# Shaping a minibinder against Imm1

A tryptophan on a β-strand marks this site on the immunity protein Imm1 from Actinokineospora, offering both a broad aromatic face and a hydrogen-bond donor. The structures and binding changes that follow come from a computational model's assessment of predicted interfaces, not from measurement.

Target sequence, possibly a single domain: MDVVAEVRALNSAGVDVPWLWEFTRTRQSSPNDEQPILTAGVNNSVGVLEWRQGQDVWVPASGANPDWTDYAAAGLHPYAVRPHTEVPVDAVYAAIMEFITTGDRPAGIEWRGGISIFD

Starting 65-residue binder: SLYILFRLPLPEDSDGKGGIVEVIYDIDKNTIEVSWVPERDDAEVEAAIKELLEEAERSKEIFSR

Folding the sequences together gives this model.
């Protein structure tokens, strides 16, 4: 299965509602688990990226949206993304590909950390 | 394996208990399961499970073929 190809196909048909997913390489989760989670979403020409590991949050250093922005988990459930998470959609596709391959935070963009999950 | 997480926080029940429900889709095995349920027994928990299973099924339809 080519996950990136399916995400690209979905977005290339045009999305009316921005769609995102929370990807992980680990199965077990708890509130303080150290599992890495890549949140990746698409909204036509842009999309979102967020990296969460434990209680630490990382966003793209050059993320464009100035305020919380509405996306939808799996196209159905409202999910607001943080300020400064929107990037060009090609960066989203590349990040998903890298995460699938490595399990690590994608290096193709610069990240800004120091954000608490409680902010 | 590669997974997708689906999570919903619950409103507080009559005792002030919150909680979160989690469902997980294993993309490699093409399986969906409820991975976390808080210790409460009310309609909000059941509704959250149903909603998350529907969301997971939509992702499964996208990524399974």
């Amino acid at each position: 299965m080519d996950v990136v190809a399916e995400v690209r196909a979905l977005n290339s048909a045009g999305v009316d509602v921005p769609w995102l997913w929370e990807f992980t390489r680990t199965r077990q989760s708890s509130p303080n688990d150290e599992q890495p989670i890549l949140t990746a979403g698409v909204n036509n020409s842009v999309g979102v990226l967020e990296w969460r590991q434990g209680q630490d949050v990382w966003v793209p250093a050059s993320g464009a949206n100035p305020d919380w922005t509405d996306y939808a988990a799996a196209g159905l459930h409202p999910y607001a993304v943080r300020p400064h998470t929107e990037v060009p959609v090609d960066a989203v596709y590349a990040a998903i590909m890298e995460f699938i391959t490595t399990g690590d935070r994608p290096a193709g963009i610069e990240w800004r950390g120091g954000i608490s999950i409680f902010d | 394996s590669l997974y997708i997480l689906f999570r919903l926080p619950l409103p507080e029940d009559s005792d002030g208990k919150g909680g979160i429900v989690e469902v997980i889709y294993d993309i490699d095995k093409n399986t969906i399961e409820v991975s976390w349920v808080p210790e409460r027994d009310d309609a909000e928990v059941e509704a959250a499970i149903k909603e998350l299973l529907e969301e997971a099924e939509r992702s499964k339809e996208i990524f399974s073929r």

That tryptophan, target Trp21, meets binder Ile4, Ser59 and Phe63. The binder's first strand pairs with the backbone of target Glu22 and Thr24, while its helix runs past target Trp19, Leu76 and His77. Each variant changes the binder and is compared with the parent sequence, the best design so far.

## p.Leu2Trp, p.Arg7Lys and p.Glu51Tyr

What do two new aromatic rings and a shorter basic side chain do?

Result: The modelled interface deteriorates. Binder Trp2 reaches more of the target from its loop, but Lys7 loses arginine's salt bridge to target Glu22, and Tyr51 touches target His77 without the former hydrogen bond. These polar losses may outweigh the added contact.

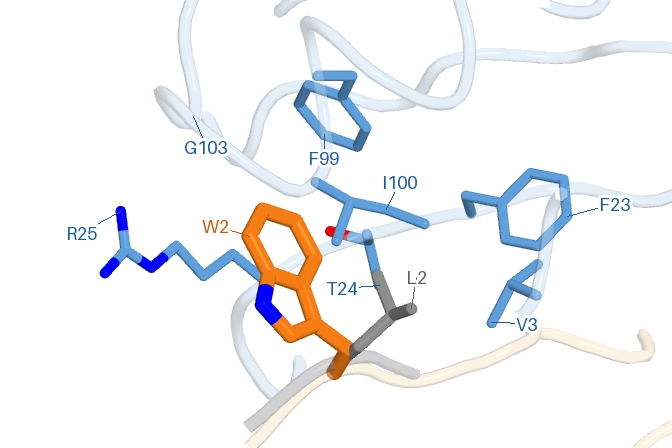
The p.Leu2Trp change (old side chain gray, new orange) beside target Phe99 and Ile100 (blue). In every panel, a dashed line is a polar contact in that particular model; only those that persist from model to model count as bonds in the text.

## p.Tyr3Ala and p.Glu55Trp

What if the first strand loses a ring and the helix gains one?

Result: The modelled interface holds steady, and the parent sequence stays. Binder Ala3 gives up tyrosine's packing along target residues 24–27 but keeps the backbone bond to Thr24, which needs no side chain. Trp55, like glutamate, meets target Leu76 and His77.

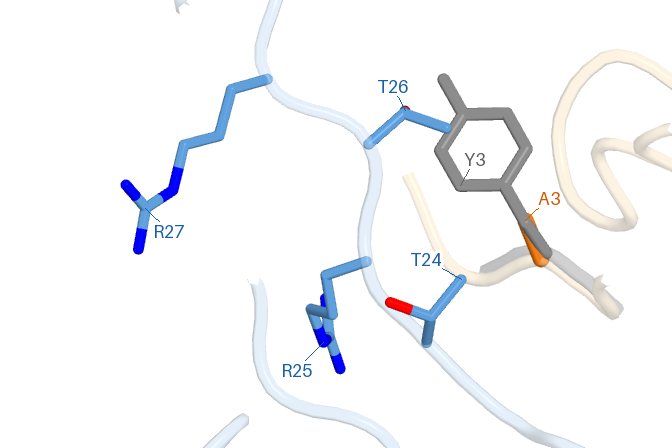
The p.Tyr3Ala change beside target Thr24 through Arg27.

## p.Leu5Val and p.Ile27Val

How does trimming two aliphatic side chains fare?

Result: Little changes in the modelled interface, so neither change is kept. Binder Val5 retains its backbone bond to target Glu22 while withdrawing from Thr24 and Ile37. In a binder loop, Val27 now only grazes target Val3.

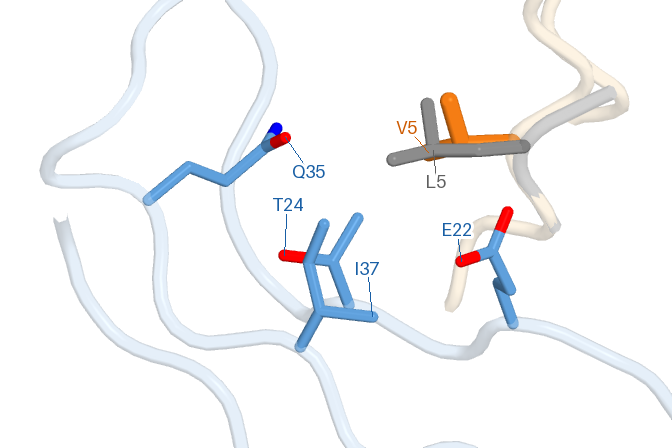
The p.Leu5Val change near target Glu22, Thr24 and Ile37.

## p.Tyr3Gln, p.Ile4Tyr and p.Arg58Ile

What follows when tyrosine moves along the strand and the helix loses a charge?

Result: This variant's modelled interface deteriorates. Binder Gln3 loses tyrosine's contacts with target Arg25 and Arg27. Tyr4 faces target Trp21 and Phe23, where it may fit less well than isoleucine, and Ile58 keeps target Leu76.

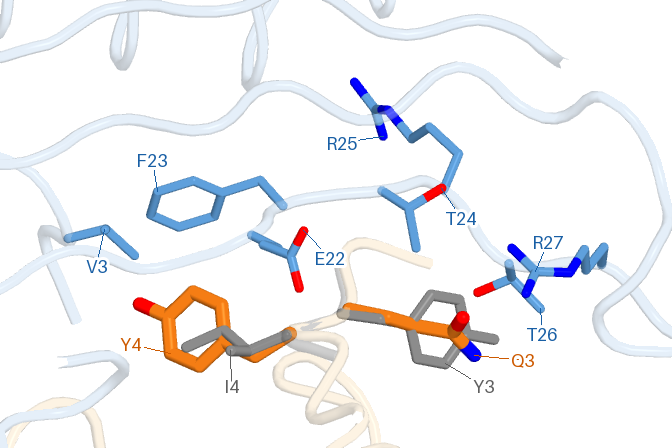
The p.Tyr3Gln and p.Ile4Tyr changes along target Glu22 through Arg27.

## p.Glu22Ile and p.Arg58Pro

What comes of replacing two charges with isoleucine and proline?

Result: The modelled interface improves, making this the parent sequence. Binder Glu22 had no stable partner, whereas Ile22 rests against target Ser30 and Pro31, and binder Ile20 joins it at Pro31. A less polar second strand plausibly suits that loop. Pro58 keeps target Leu76, although proline often strains helices.

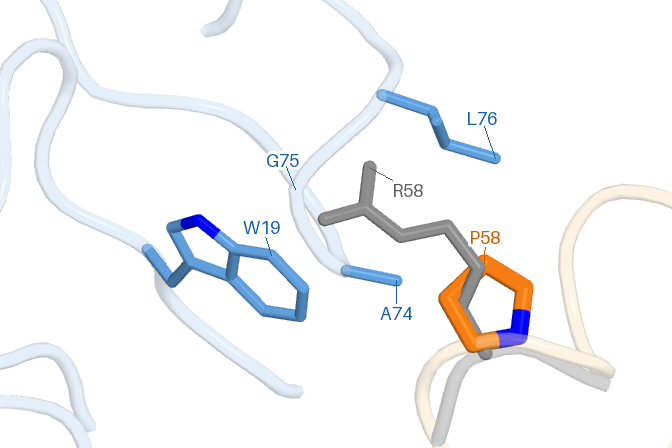
The p.Arg58Pro change near target Trp19 and Leu76.

## p.Ile4Tyr and p.Arg65Ile

How does a strand tyrosine combine with a hydrophobic final residue?

Result: The modelled interface deteriorates sharply, and the binder cannot be placed reliably. Previously, Ile4 met target Trp21 and Phe23, and Arg65 formed a salt bridge with target Glu6. Crowding and charge loss are possible causes, but no new contacts can be trusted.

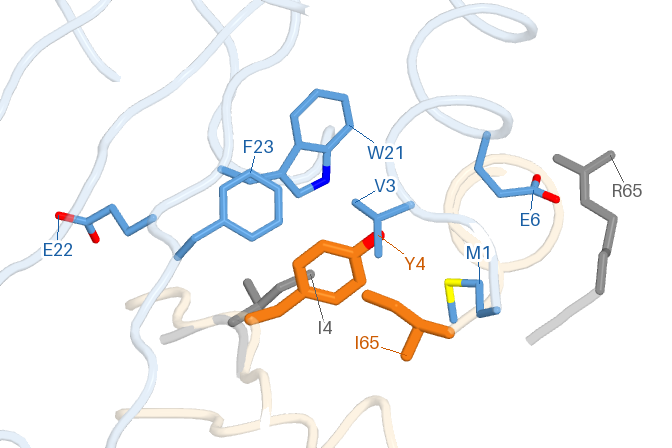
The p.Ile4Tyr and p.Arg65Ile changes with target Glu6, Trp21 and Phe23.

## p.Tyr3Gln and p.Ile4Met

What about two flexible side chains on the first strand?

Result: Here the modelled interface deteriorates. Binder Met4 still meets target Trp21 and Phe23, but Gln3 drops target Arg25 and Arg27. Tyrosine's flat ring probably lies better against those long side chains.

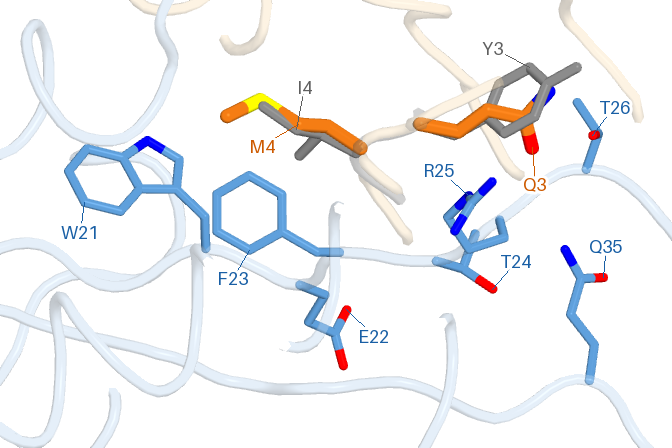
The p.Tyr3Gln and p.Ile4Met changes along target Trp21 through Thr26.

## p.Ser35Thr and p.Trp36Leu

What happens when the third strand gains a methyl group and loses an indole?

Result: The modelled interface deteriorates greatly, leaving the binding arrangement uncertain. Binder Ser35 had hydrogen-bonded to the backbone of target Arg27 and Gln28, and Trp36 had covered target Ser29 through Pro31. Either change could loosen the hold on this loop.

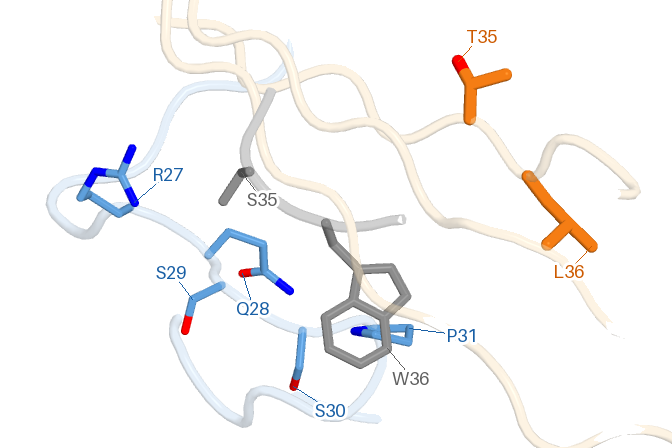
The p.Ser35Thr and p.Trp36Leu changes, laid onto the parent's pose, beside target Arg27 through Pro31.

## p.Glu55Lys and p.Phe63His

How does the helix take a reversed charge and a more polar ring?

Result: A large deterioration of the modelled interface follows. Binder His63 loses phenylalanine's contacts with target Val3, Glu6, Val7 and Trp21, perhaps because this patch is mostly hydrophobic. Lys55 loses the hydrogen bond to target His77 and scarcely reaches Leu76.

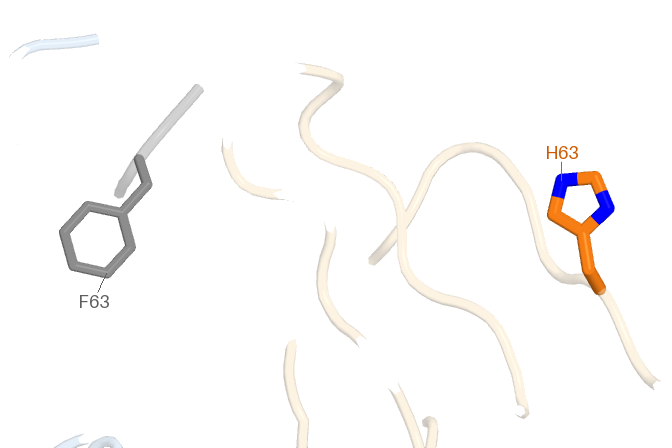
The p.Phe63His change, with the old binder laid onto the new pose and no target residue close enough to draw.

## p.Ile27Val, p.Glu55Met and p.Pro58Arg

What if a loop residue shrinks while the helix takes methionine and regains arginine?

Result: The modelled interface improves, and all three changes carry forward. Binder Met55 trades the hydrogen bond to target His77 for wider contact across Ala73, Ala74, Leu76 and His77, a largely nonpolar surface. Arg58 adds target Trp19 and may relieve helix strain, while Val27 shifts from target Val3 to Met1. No single change can be credited.

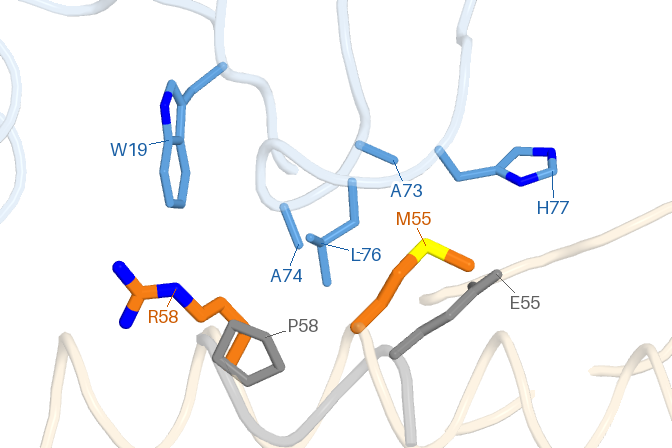
The p.Glu55Met and p.Pro58Arg changes near target Trp19, Ala74, Leu76 and His77.

## p.Ser1Asn, p.Phe6Trp and p.Phe63Gly

With a new first residue, what does enlarging one ring and removing another do?

Result: The modelled interface deteriorates severely. Binder Asn1 keeps its backbone bond to target Arg25, and Trp6 adds target Ala73 and Ala74. Gly63, however, abandons target Val3, Val7 and Trp21, and binder Ser59 loses its bond to Trp21. Vacating that patch is the likely cost.

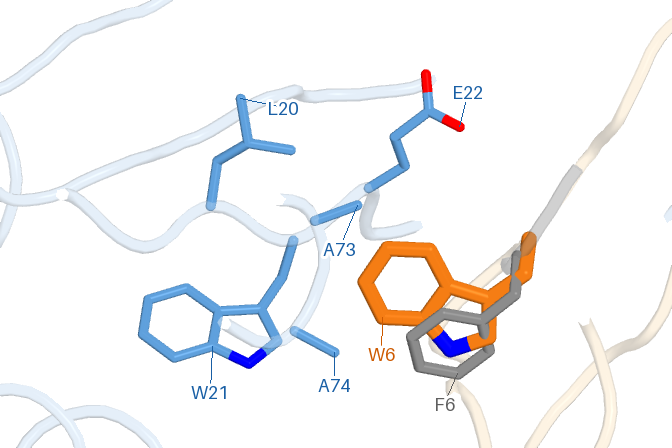
The p.Phe6Trp change near target Trp21, Ala73 and Ala74.

## p.Ile20Arg and p.Met55Phe

How do a second-strand arginine and a helix phenylalanine fare?

Result: Together they make the modelled interface deteriorate steeply. Binder Arg20 still touches target Pro31, but Phe55 loses target Ala73 and Ala74, and binder Glu51 loses its bond to target His77. Since tryptophan was tolerated at 55 earlier, bulk alone seems an insufficient explanation.

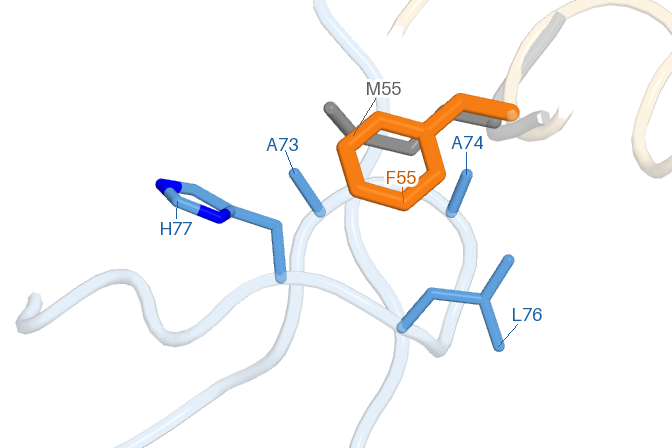
The p.Met55Phe change beside target Ala73, Ala74, Leu76 and His77.

## p.Val27Gly and p.Arg58Tyr

What comes of glycine in the loop and tyrosine on the helix?

Result: The modelled interface deteriorates. Binder Tyr58 keeps arginine's partners, target Trp19 and Leu76, whereas Gly27 hardly reaches target Met1. Lost packing or a floppier loop may be responsible.

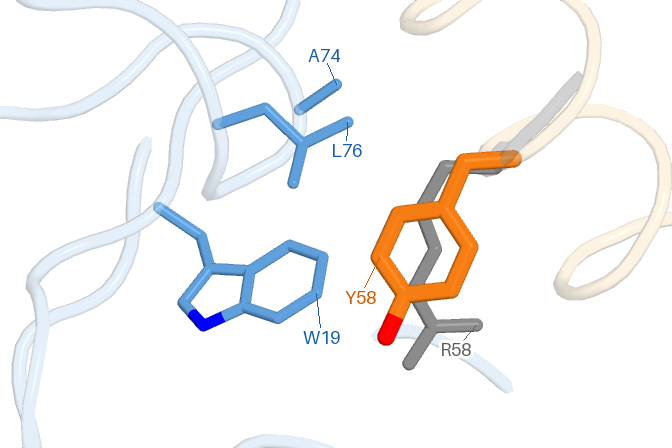
The p.Arg58Tyr change near target Trp19 and Leu76.

## p.Ile4Val and p.Ser59Thr

What difference does one carbon fewer on the strand and one more on the helix make?

Result: With this pair the modelled interface improves, giving a new parent sequence. Binder Thr59 preserves serine's hydrogen bond to target Trp21 and adds contact with that residue, while Val4 keeps target Trp21 and Phe23. The two may fit around the indole in complementary ways.

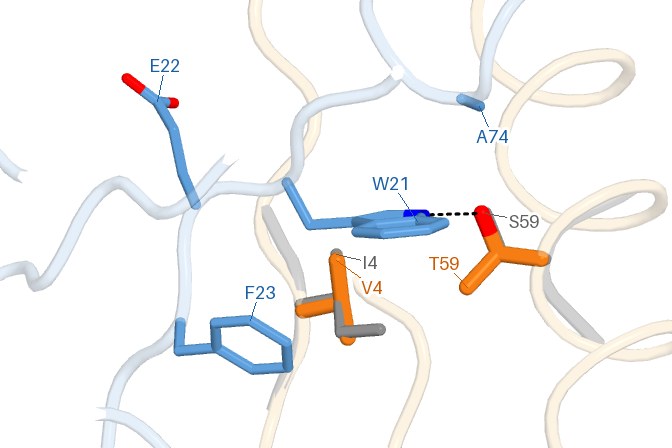
The p.Ile4Val and p.Ser59Thr changes around target Trp21 and Phe23.

## p.Glu33Trp and p.Thr59Phe

What happens when aromatic rings replace two polar side chains?

Result: The modelled interface deteriorates heavily. Binder Trp33, on the third strand, touches target Arg27 without the salt bridge. Phe59 cannot hydrogen-bond to target Trp21, and binder Val4 and Phe6 both lose that tryptophan, suggesting crowding.

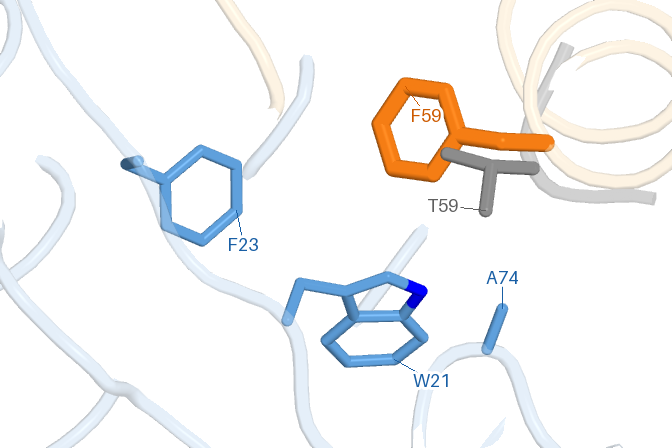
The p.Thr59Phe change beside target Trp21 and Phe23.

## p.Val4Met and p.Glu33Asp

How does a longer hydrophobic residue pair with a shorter acid?

Result: The modelled interface deteriorates. Binder Met4 keeps target Trp21 and Phe23, and Asp33 keeps the salt bridge to target Arg27, so their own contacts do not explain it. Elsewhere, binder Phe63 leaves target Phe23, hinting at a shifted fit.

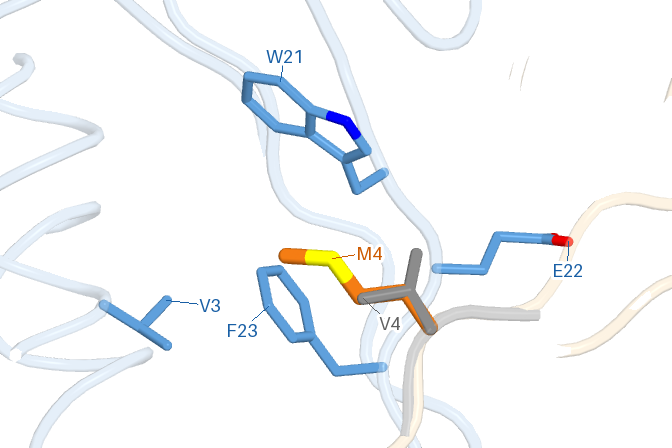
The p.Val4Met change near target Val3, Trp21 and Phe23.

## p.Ser1Asp, p.Ile20Val and p.Val27Phe

What do an acidic first residue, a trimmed strand residue and an aromatic loop residue bring?

Result: Overall, the modelled interface deteriorates. Binder Asp1 and Val20 retain target Arg25 and Pro31, respectively. Phe27 extends from target Met1 to Val3 and Phe23, but binder Leu2 loses those same two partners, so the ring may simply displace it.

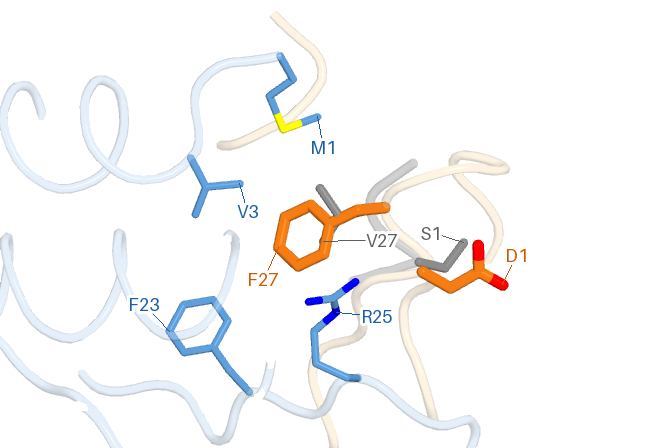
The p.Val27Phe and p.Ser1Asp changes with target Met1, Val3, Phe23 and Arg25.

## p.Glu51Gln and p.Met55Glu

What if a negative charge moves one turn along the helix?

Result: The modelled interface is essentially unchanged, and the parent sequence stands. The hydrogen bond to target His77 passes from binder position 51 to Glu55, which keeps methionine's partners except target Ala73. Either position can apparently supply that bond.

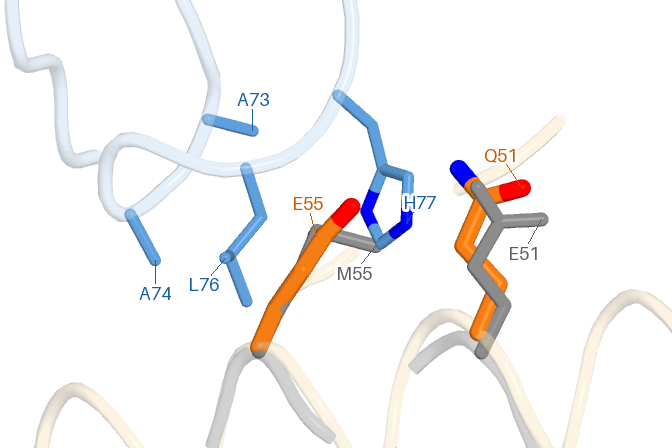
The p.Met55Glu and p.Glu51Gln changes near target Ala74, Leu76 and His77.

## What Imm1 wants from a binder

The best design overall carries p.Ile4Val, p.Glu22Ile, p.Ile27Val, p.Glu55Met and p.Ser59Thr. Its interface is confidently predicted and, in the model, far better than the starting one.

Final sequence: SLYVLFRLPLPEDSDGKGGIVIVIYDVDKNTIEVSWVPERDDAEVEAAIKELLEMAERTKEIFSR

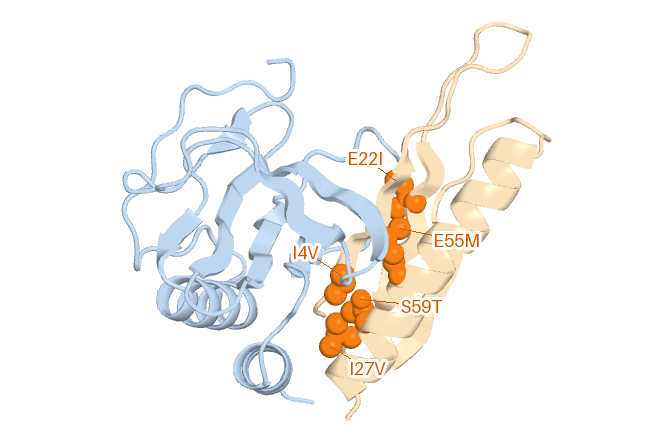
The final complex, with the target pale blue, the binder pale orange and side chains that differ from the start as orange spheres.

Because changes always came in groups, preferences at single positions are inferences. The predictions favor surrounding target Trp21 with a compact, branched residue at binder position 4, a small hydroxyl-bearing one at 59, and phenylalanine at 63, which also covers target Val3, Val7 and Phe23.

They also favor backbone pairing with target Glu22 and Thr24, supported by salt bridges from binder Arg7 to target Glu22 and from binder Glu33 to target Arg27. The target loop from Gln28 to Pro31 appears to suit binder Ser35 and Trp36, with isoleucines at 20 and 22. Near target Leu76 and His77, methionine or glutamate serves at binder position 55, with a hydrogen bond to the histidine from 51 or 55.

The predictions argue against tyrosine or methionine at binder position 4, a ring at 59, histidine or glycine at 63, and glycine or phenylalanine at 27. Extra bulk is generally disfavored where it costs an established salt bridge or hydrogen bond.